Mutating a minibinder against an HTH asnC-type domain-containing protein

The surface covered by this 72-residue minibinder consisted mainly of an exposed beta strand, the loop after it and a neighboring helix bearing hydrophobic side chains. It belonged to an HTH asnC-type domain-containing protein from Pseudomonadota. All structures and binding outcomes here were computed, and none was measured.

Target sequence: MDEYDRKILSVLSIEGRISMTALGERVGLSKTPVTARVKRLEEEGVITGYRATLSASKLGVEHIAFLEVKLSDTREKALDAFNQAVRAIPEVEACHMIAGGFDYLIKVRTSDIFAYRQVLGEQLSRLPNVASTSTYISMQSVVDTAPIDL

Starting binder: DEKFWEALNRLYLEFKKIVDPNPNLKAAIYFEPGDFDNVSEVQVLMYYDGILTIYTYRFEDGELILVSEEEQ

Here is the predicted structure of the unmutated complex.
Amino acid sequence: MDEYDRKILSVLSIEGRISMTALGERVGLSKTPVTARVKRLEEEGVITGYRATLSASKLGVEHIAFLEVKLSDTREKALDAFNQAVRAIPEVEACHMIAGGFDYLIKVRTSDIFAYRQVLGEQLSRLPNVASTSTYISMQSVVDTAPIDL
Amino acid sequence: DEKFWEALNRLYLEFKKIVDPNPNLKAAIYFEPGDFDNVSEVQVLMYYDGILTIYTYRFEDGELILVSEEEQ
Repeated sequence: MDEYDRKILSVLSIEGRISMTALGERVGLSKTPVTARVKRLEEEGVITGYRATLSASKLGVEHIAFLEVKLSDTREKALDAFNQAVRAIPEVEACHMIAGGFDYLIKVRTSDIFAYRQVLGEQLSRLPNVASTSTYISMQSVVDTAPIDL
Repeated sequence: DEKFWEALNRLYLEFKKIVDPNPNLKAAIYFEPGDFDNVSEVQVLMYYDGILTIYTYRFEDGELILVSEEEQ
């Protein structure tokens, strides 16, 4: 990873639709070597993909809740079952295992509190081995760069 | 049960009116057990200028009623 690669990644992280010619101009390479570098970074898995960044506001999905989950069973098999099940919930934007007074912190994105209620009651409550949960409803997103999946 | 979520939505919208125009205010609504059982208590956590204020509401007869306001 050299300085050309780092600058290429920096530009692409913001302008994913930039042409190879324009990218080359930005980083000080002609089209051929910059294209080769981008291809290599993709093949090596440094660039994992390209996607549109979406407005939660204009899509009507600004409601964020954080759910603390305590499991009744934290043995490896129970954790694996929980991890598999939580991956299947599309409204779950992030789920992290936590060492502390609870076992998981889950970020849930919905259109409003009523949609959150539906996800909580129909999907989150059915996750395996849940003993208790606590909800924090976010009132303000100061920084949130998470991808929105539709 | 539906009355709780309606009252919670009203509380949420009330605090949004305070928070949205004030970028230096930080707030969250907290409740437990917030998922599967009857929820009897909701807290609004407000942070401004180094001071955390906790507003505690009790759910009674279809309404969230303010029962305390404490600074940390």

In the starting model, the binder's first strand paired with the target strand, through backbone hydrogen bonds from I29 and F31 to target I137 and T135. The binder's first helix laid W5, E6, L8 and N9 over the patch around target I113 and F114, while Y12 and K16 reached target M139. Each round mutated the best design so far, called the template. Residues belong to the binder unless marked as the target's.

Round 1 tried E32D+L45F, and predicted binding stayed about level. E32 had rested against target S134, while L45, on the second strand, had no lasting contact with the target. The mutant could not be placed with confidence, so its contacts were uncertain, and the template was kept.

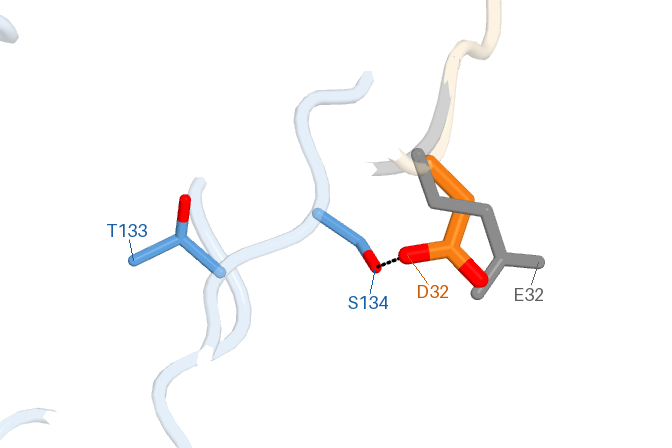
E32D is shown with the old side chain in gray, the new one in orange, and target T133 and S134 in blue. These views use one predicted model apiece and draw its polar contacts as dashes; only those that persist from model to model count as bonds in the text.

E2W, in round 2, was computed to be roughly neutral and was dropped. The glutamate, near the start of the first helix, had only grazed target R117, and tryptophan did no more. An aromatic ring can stack against arginine, but little of that appeared here.

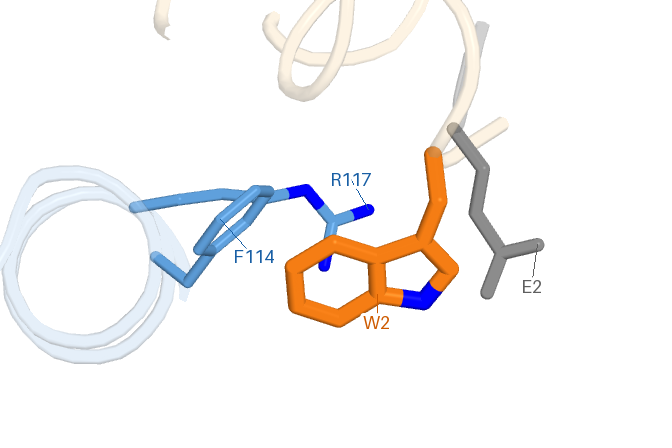
E2W is shown with target F114 and R117.

Round 3 combined L8V+I29A and gave a poorer predicted binder. L8 had leaned on target I113 from the helix, and I29 had met target M139 while pairing with the target strand. Both mutations removed hydrophobic bulk, which may have loosened the interface. With no reliable pose for the mutant, that remained a guess, and neither change could be blamed alone. The template stayed.

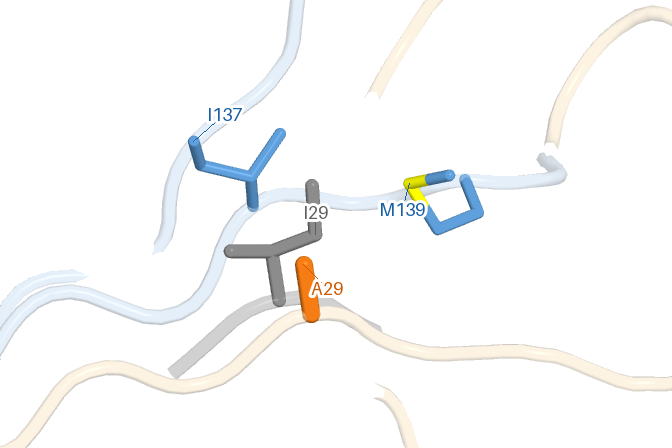
I29A is shown with target I137 and M139.

In round 4, E2K+D35N made no real difference to the prediction, and the template stood. E2 and the loop residue D35 had made glancing contact with target R117 and T133, respectively, and neither replacement kept a steady contact. Those marginal interactions apparently contributed little.

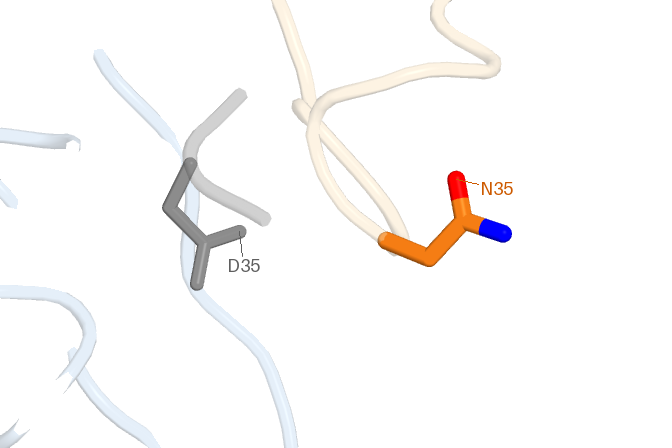
D35N is shown with the old binder laid onto the new pose and no target residue near enough to draw.

Round 5 introduced P33S+G34T, which produced a better predicted binder and became the template. In the loop after the first strand, P33 had only brushed target T133, while G34 supplied the backbone hydrogen bond to it. S33 took over that pairing and also bonded to target T133 through its side chain. T34 lay lightly against target A131, and Y30 gained a hydrogen bond to target S134. Proline lacks a backbone NH, so replacing it plausibly suited the strand edge, although the two mutations were not tested separately.

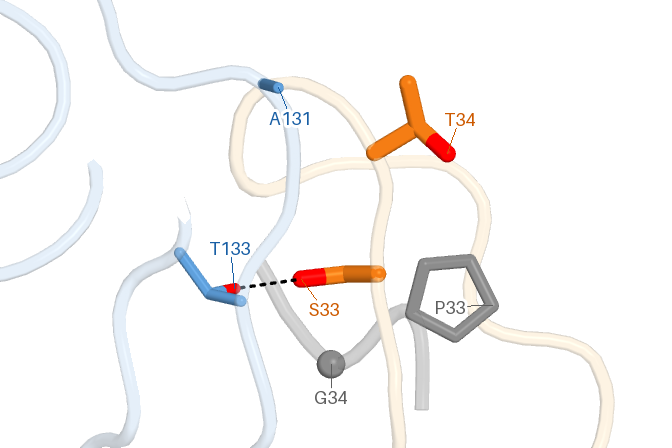
P33S+G34T is shown with target A131 and T133.

With E6Y, round 6 yielded a far better predicted binder, which was carried forward. Both side chains lay against target F114, but tyrosine offered an aromatic face where glutamate had offered a charge, probably a better match for a phenyl ring. Elsewhere, S33 gained hydrogen bonds to target T135 and F31 reached target I137, while W5 left target L120 and F36 left target L124 and S125. Some of the benefit may therefore have come from a shift in how the binder sat.

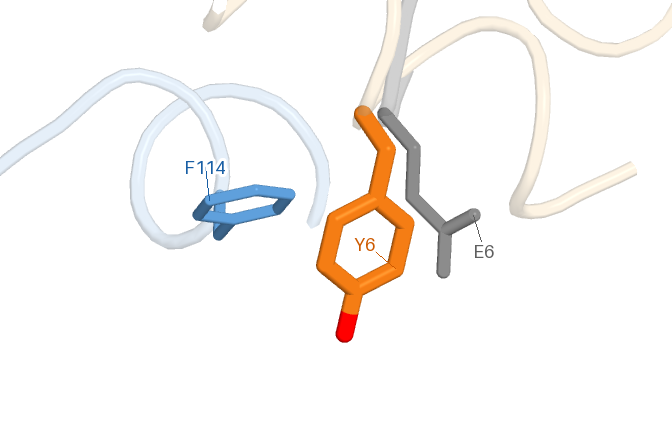
E6Y is shown with target F114.

Round 7 tested A28V, which was computed to be strongly unfavorable and was discarded. The alanine, on the first strand, had scarcely reached target I137 and M139, whereas valine pressed against target Y136. W5 and F36 gained packing, but S33 lost its hydrogen bonds to target T135, and T34 came away from target S132. On this template, the new packing seemed to come at the expense of the loop.

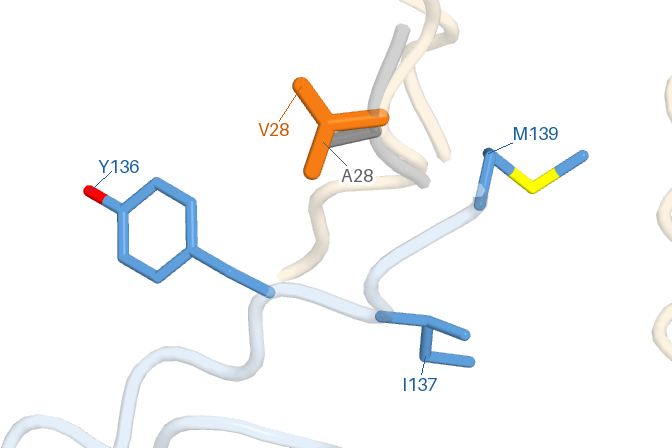
A28V is shown with target Y136, I137 and M139.

K26D+E32D, in round 8, was computed to be favorable and became the template. Position 26 stayed at the fringe of target Q140, with aspartate also skimming target V142. Shortening E32 gave up the hydrogen bond it had by then formed to target S134, leaving only faint contact. These local changes did not explain the gain. It may have arisen elsewhere, since W5 settled against target Y116 and L120 and F15 met target M139, though I29 lost its packing with target I137.

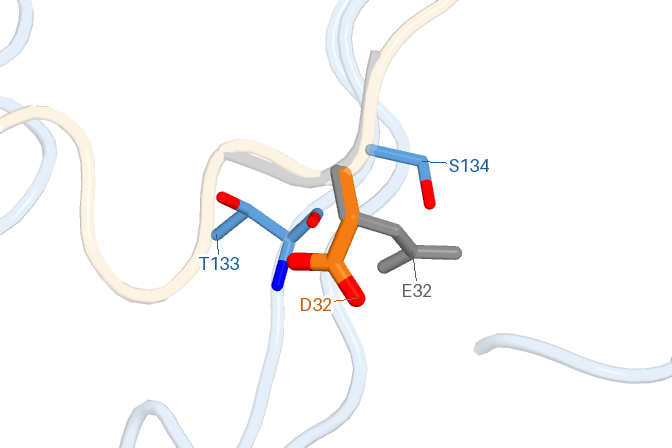
E32D is shown with target T133 and S134.

Round 9 made N24G, with essentially no change in predicted binding. Neither asparagine nor glycine engaged the target steadily from this loop position, and any added flexibility had no evident effect. The template retained N24.

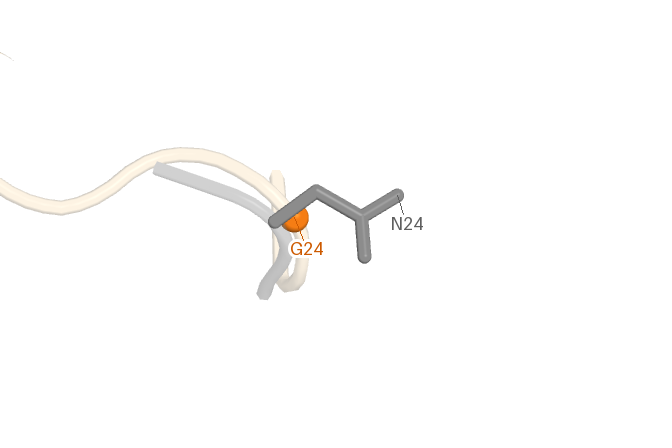
N24G is shown with no target residue close enough to draw.

The prediction for E60I, in round 10, was about even with the template, which was kept. Position 60 sat on the third strand and held no contact with the target as either a charged or a hydrophobic residue. V19 picked up contact with target M139 without a clear benefit.

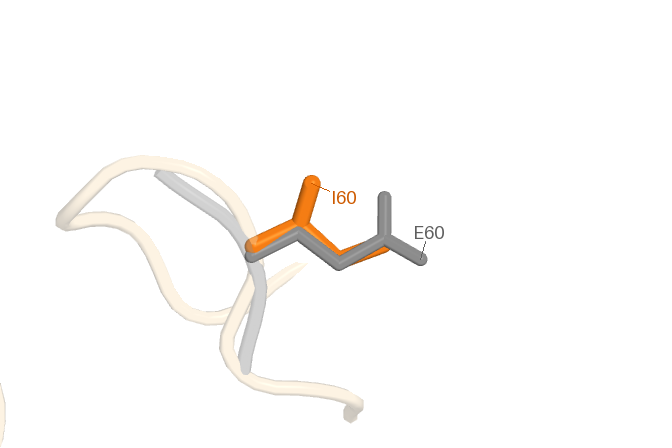
E60I is shown, with the target's residues too distant to be drawn.

Round 11 paired Y6W+L25M, giving neither a better nor a poorer predicted binder, so neither was adopted. Tryptophan covered target F114 as tyrosine had, suggesting that either aromatic could serve. Loop residue 25 bonded to target Q140 through its backbone, which methionine could do just as leucine did.

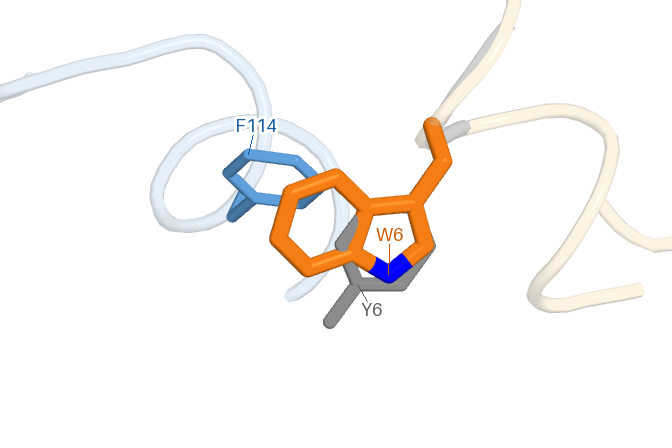
Y6W is shown with target F114.

In round 12, S33D made a far poorer predicted binder and was rejected. The serine hydroxyl had hydrogen bonded to the side chains and backbone of target T133 and T135. Aspartate kept only the bonds made by its own backbone. T34 also lost its backbone bonds to target T133, and Y30 its bond to target S134, although D32 gained one there. A hydroxyl can both donate and accept, while a carboxylate only accepts and is costly to bury, which likely made it a bad fit.

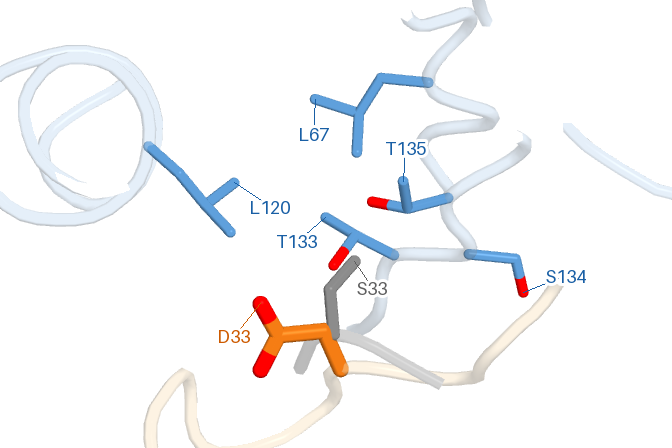
S33D is shown with target L67, L120, T133, S134 and T135.

Y30N came out roughly neutral for predicted binding in round 13 and was not retained. Like tyrosine, asparagine hydrogen bonded to target S134 and touched target Y136. It gave up packing with target S134 but added a bond to the backbone of target T135, while S33 lost one to the backbone of target T133. The gains and losses appeared to cancel.

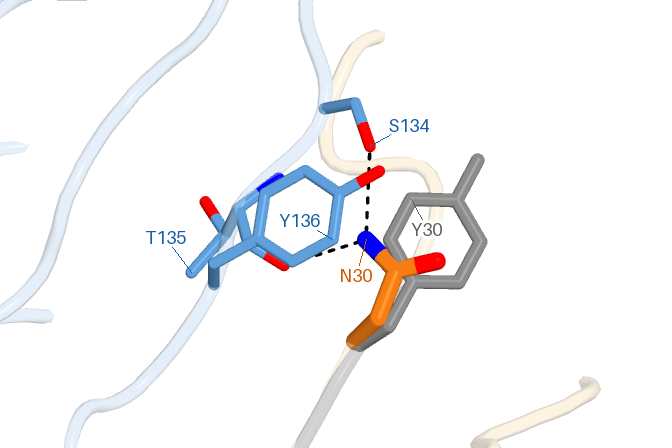
Y30N is shown with target S134, T135 and Y136.

Round 14 brought N9S+A28Y, computed to be highly unfavorable, and the template stayed. N9 had contacted target F114, and serine touched both that residue and target I113. Y28 reached target Y136, and new contacts formed at D32, D35 and F36. However, W5 lost target I113 and F114, and Y6 also parted from target F114. Losing that aromatic packing was a plausible cause, but the round could not show which mutation was responsible.

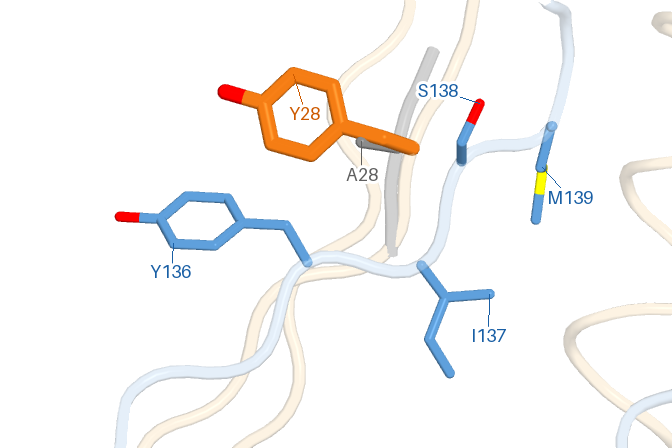
A28Y is shown with target Y136, I137, S138 and M139.

Round 15 returned to A28V, and this time it gave a better predicted binder, which became the template. Valine again replaced alanine's slight contacts with packing against target Y136. V19 gained target M139 and I29 regained its packing with target I137, at the cost of a backbone hydrogen bond between A27 and target M139. Unlike in round 7, S33 and T34 held their contacts. The two templates differed only by K26D+E32D, so that pair apparently let the strand take a valine without disturbing the loop.

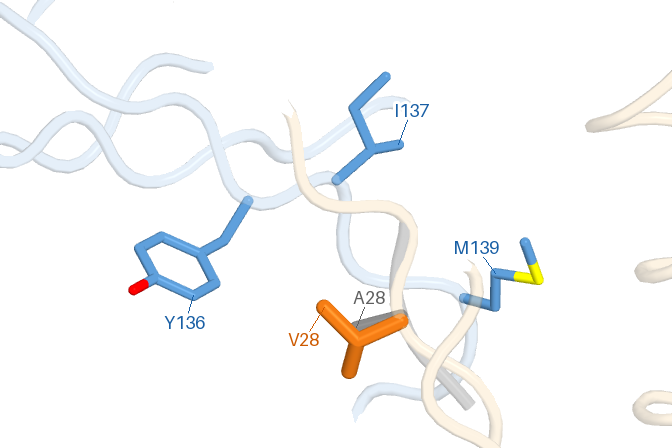
A28V is shown beside target Y136, I137 and M139.

E2M+I29V, in round 16, left predicted binding much as it was and was not kept. Methionine lay against target F114 and R117, where glutamate had hardly engaged. V29 preserved the backbone pairing and packing with target I137 but fell short of target M139. Y12 also lost target H63, and K16 its packing with target M139, possibly offsetting the gain at position 2.

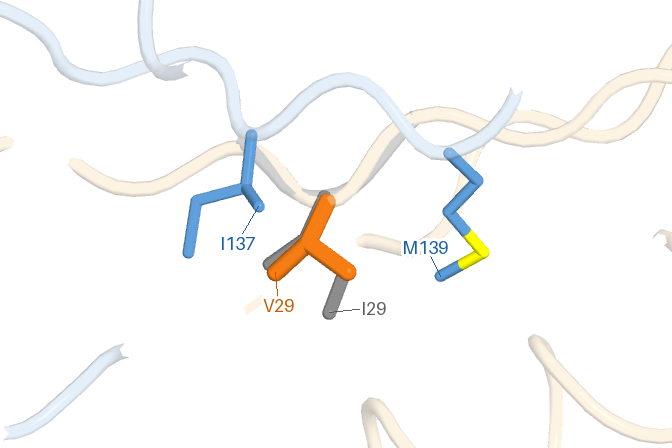
I29V is shown with target I137 and M139.

The best design overall was the one from round 15, carrying E6Y+K26D+A28V+E32D+P33S+G34T. It was a far better predicted binder than the start, and its interface was modelled with confidence.

Final binder: DEKFWYALNRLYLEFKKIVDPNPNLDAVIYFDSTDFDNVSEVQVLMYYDGILTIYTYRFEDGELILVSEEEQ

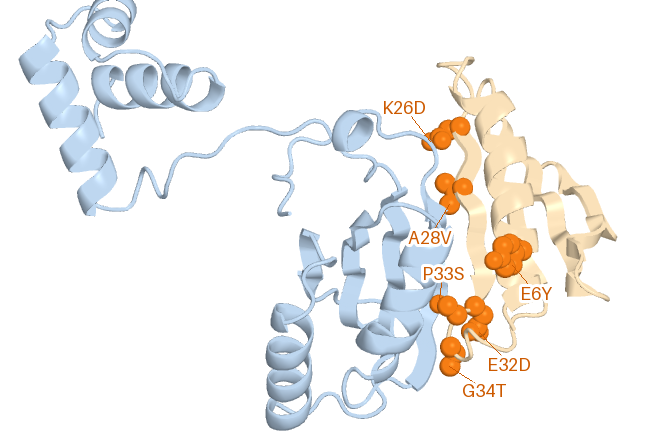
The final complex is shown with the target in pale blue, the binder in pale orange and the side chains that differ from the start as orange spheres.

On the helical side, the predictions favored aromatic cover: W5 across target I113, F114, Y116, R117 and L120, and tyrosine or tryptophan at position 6 against target F114. F36 also lay on that helix, and D37 formed a salt bridge with target R117. Toward the other end, Y12, F15, K16 and V19 gathered around target M139.

Along the target strand, they favored backbone pairing through I29, F31, S33 and T34, with a small hydroxyl side chain at position 33 for target T133 and T135. Position 30 accepted tyrosine or asparagine, and valine at 28 helped against target Y136 only with D26 and D32 present. Positions 2, 24 and 60 mattered little. The changes to avoid, by these predictions, were aspartate at 33, shrinking L8 and I29 together, and N9S+A28Y, along with any new contact that pulled the loop off the target strand or the aromatics off target F114.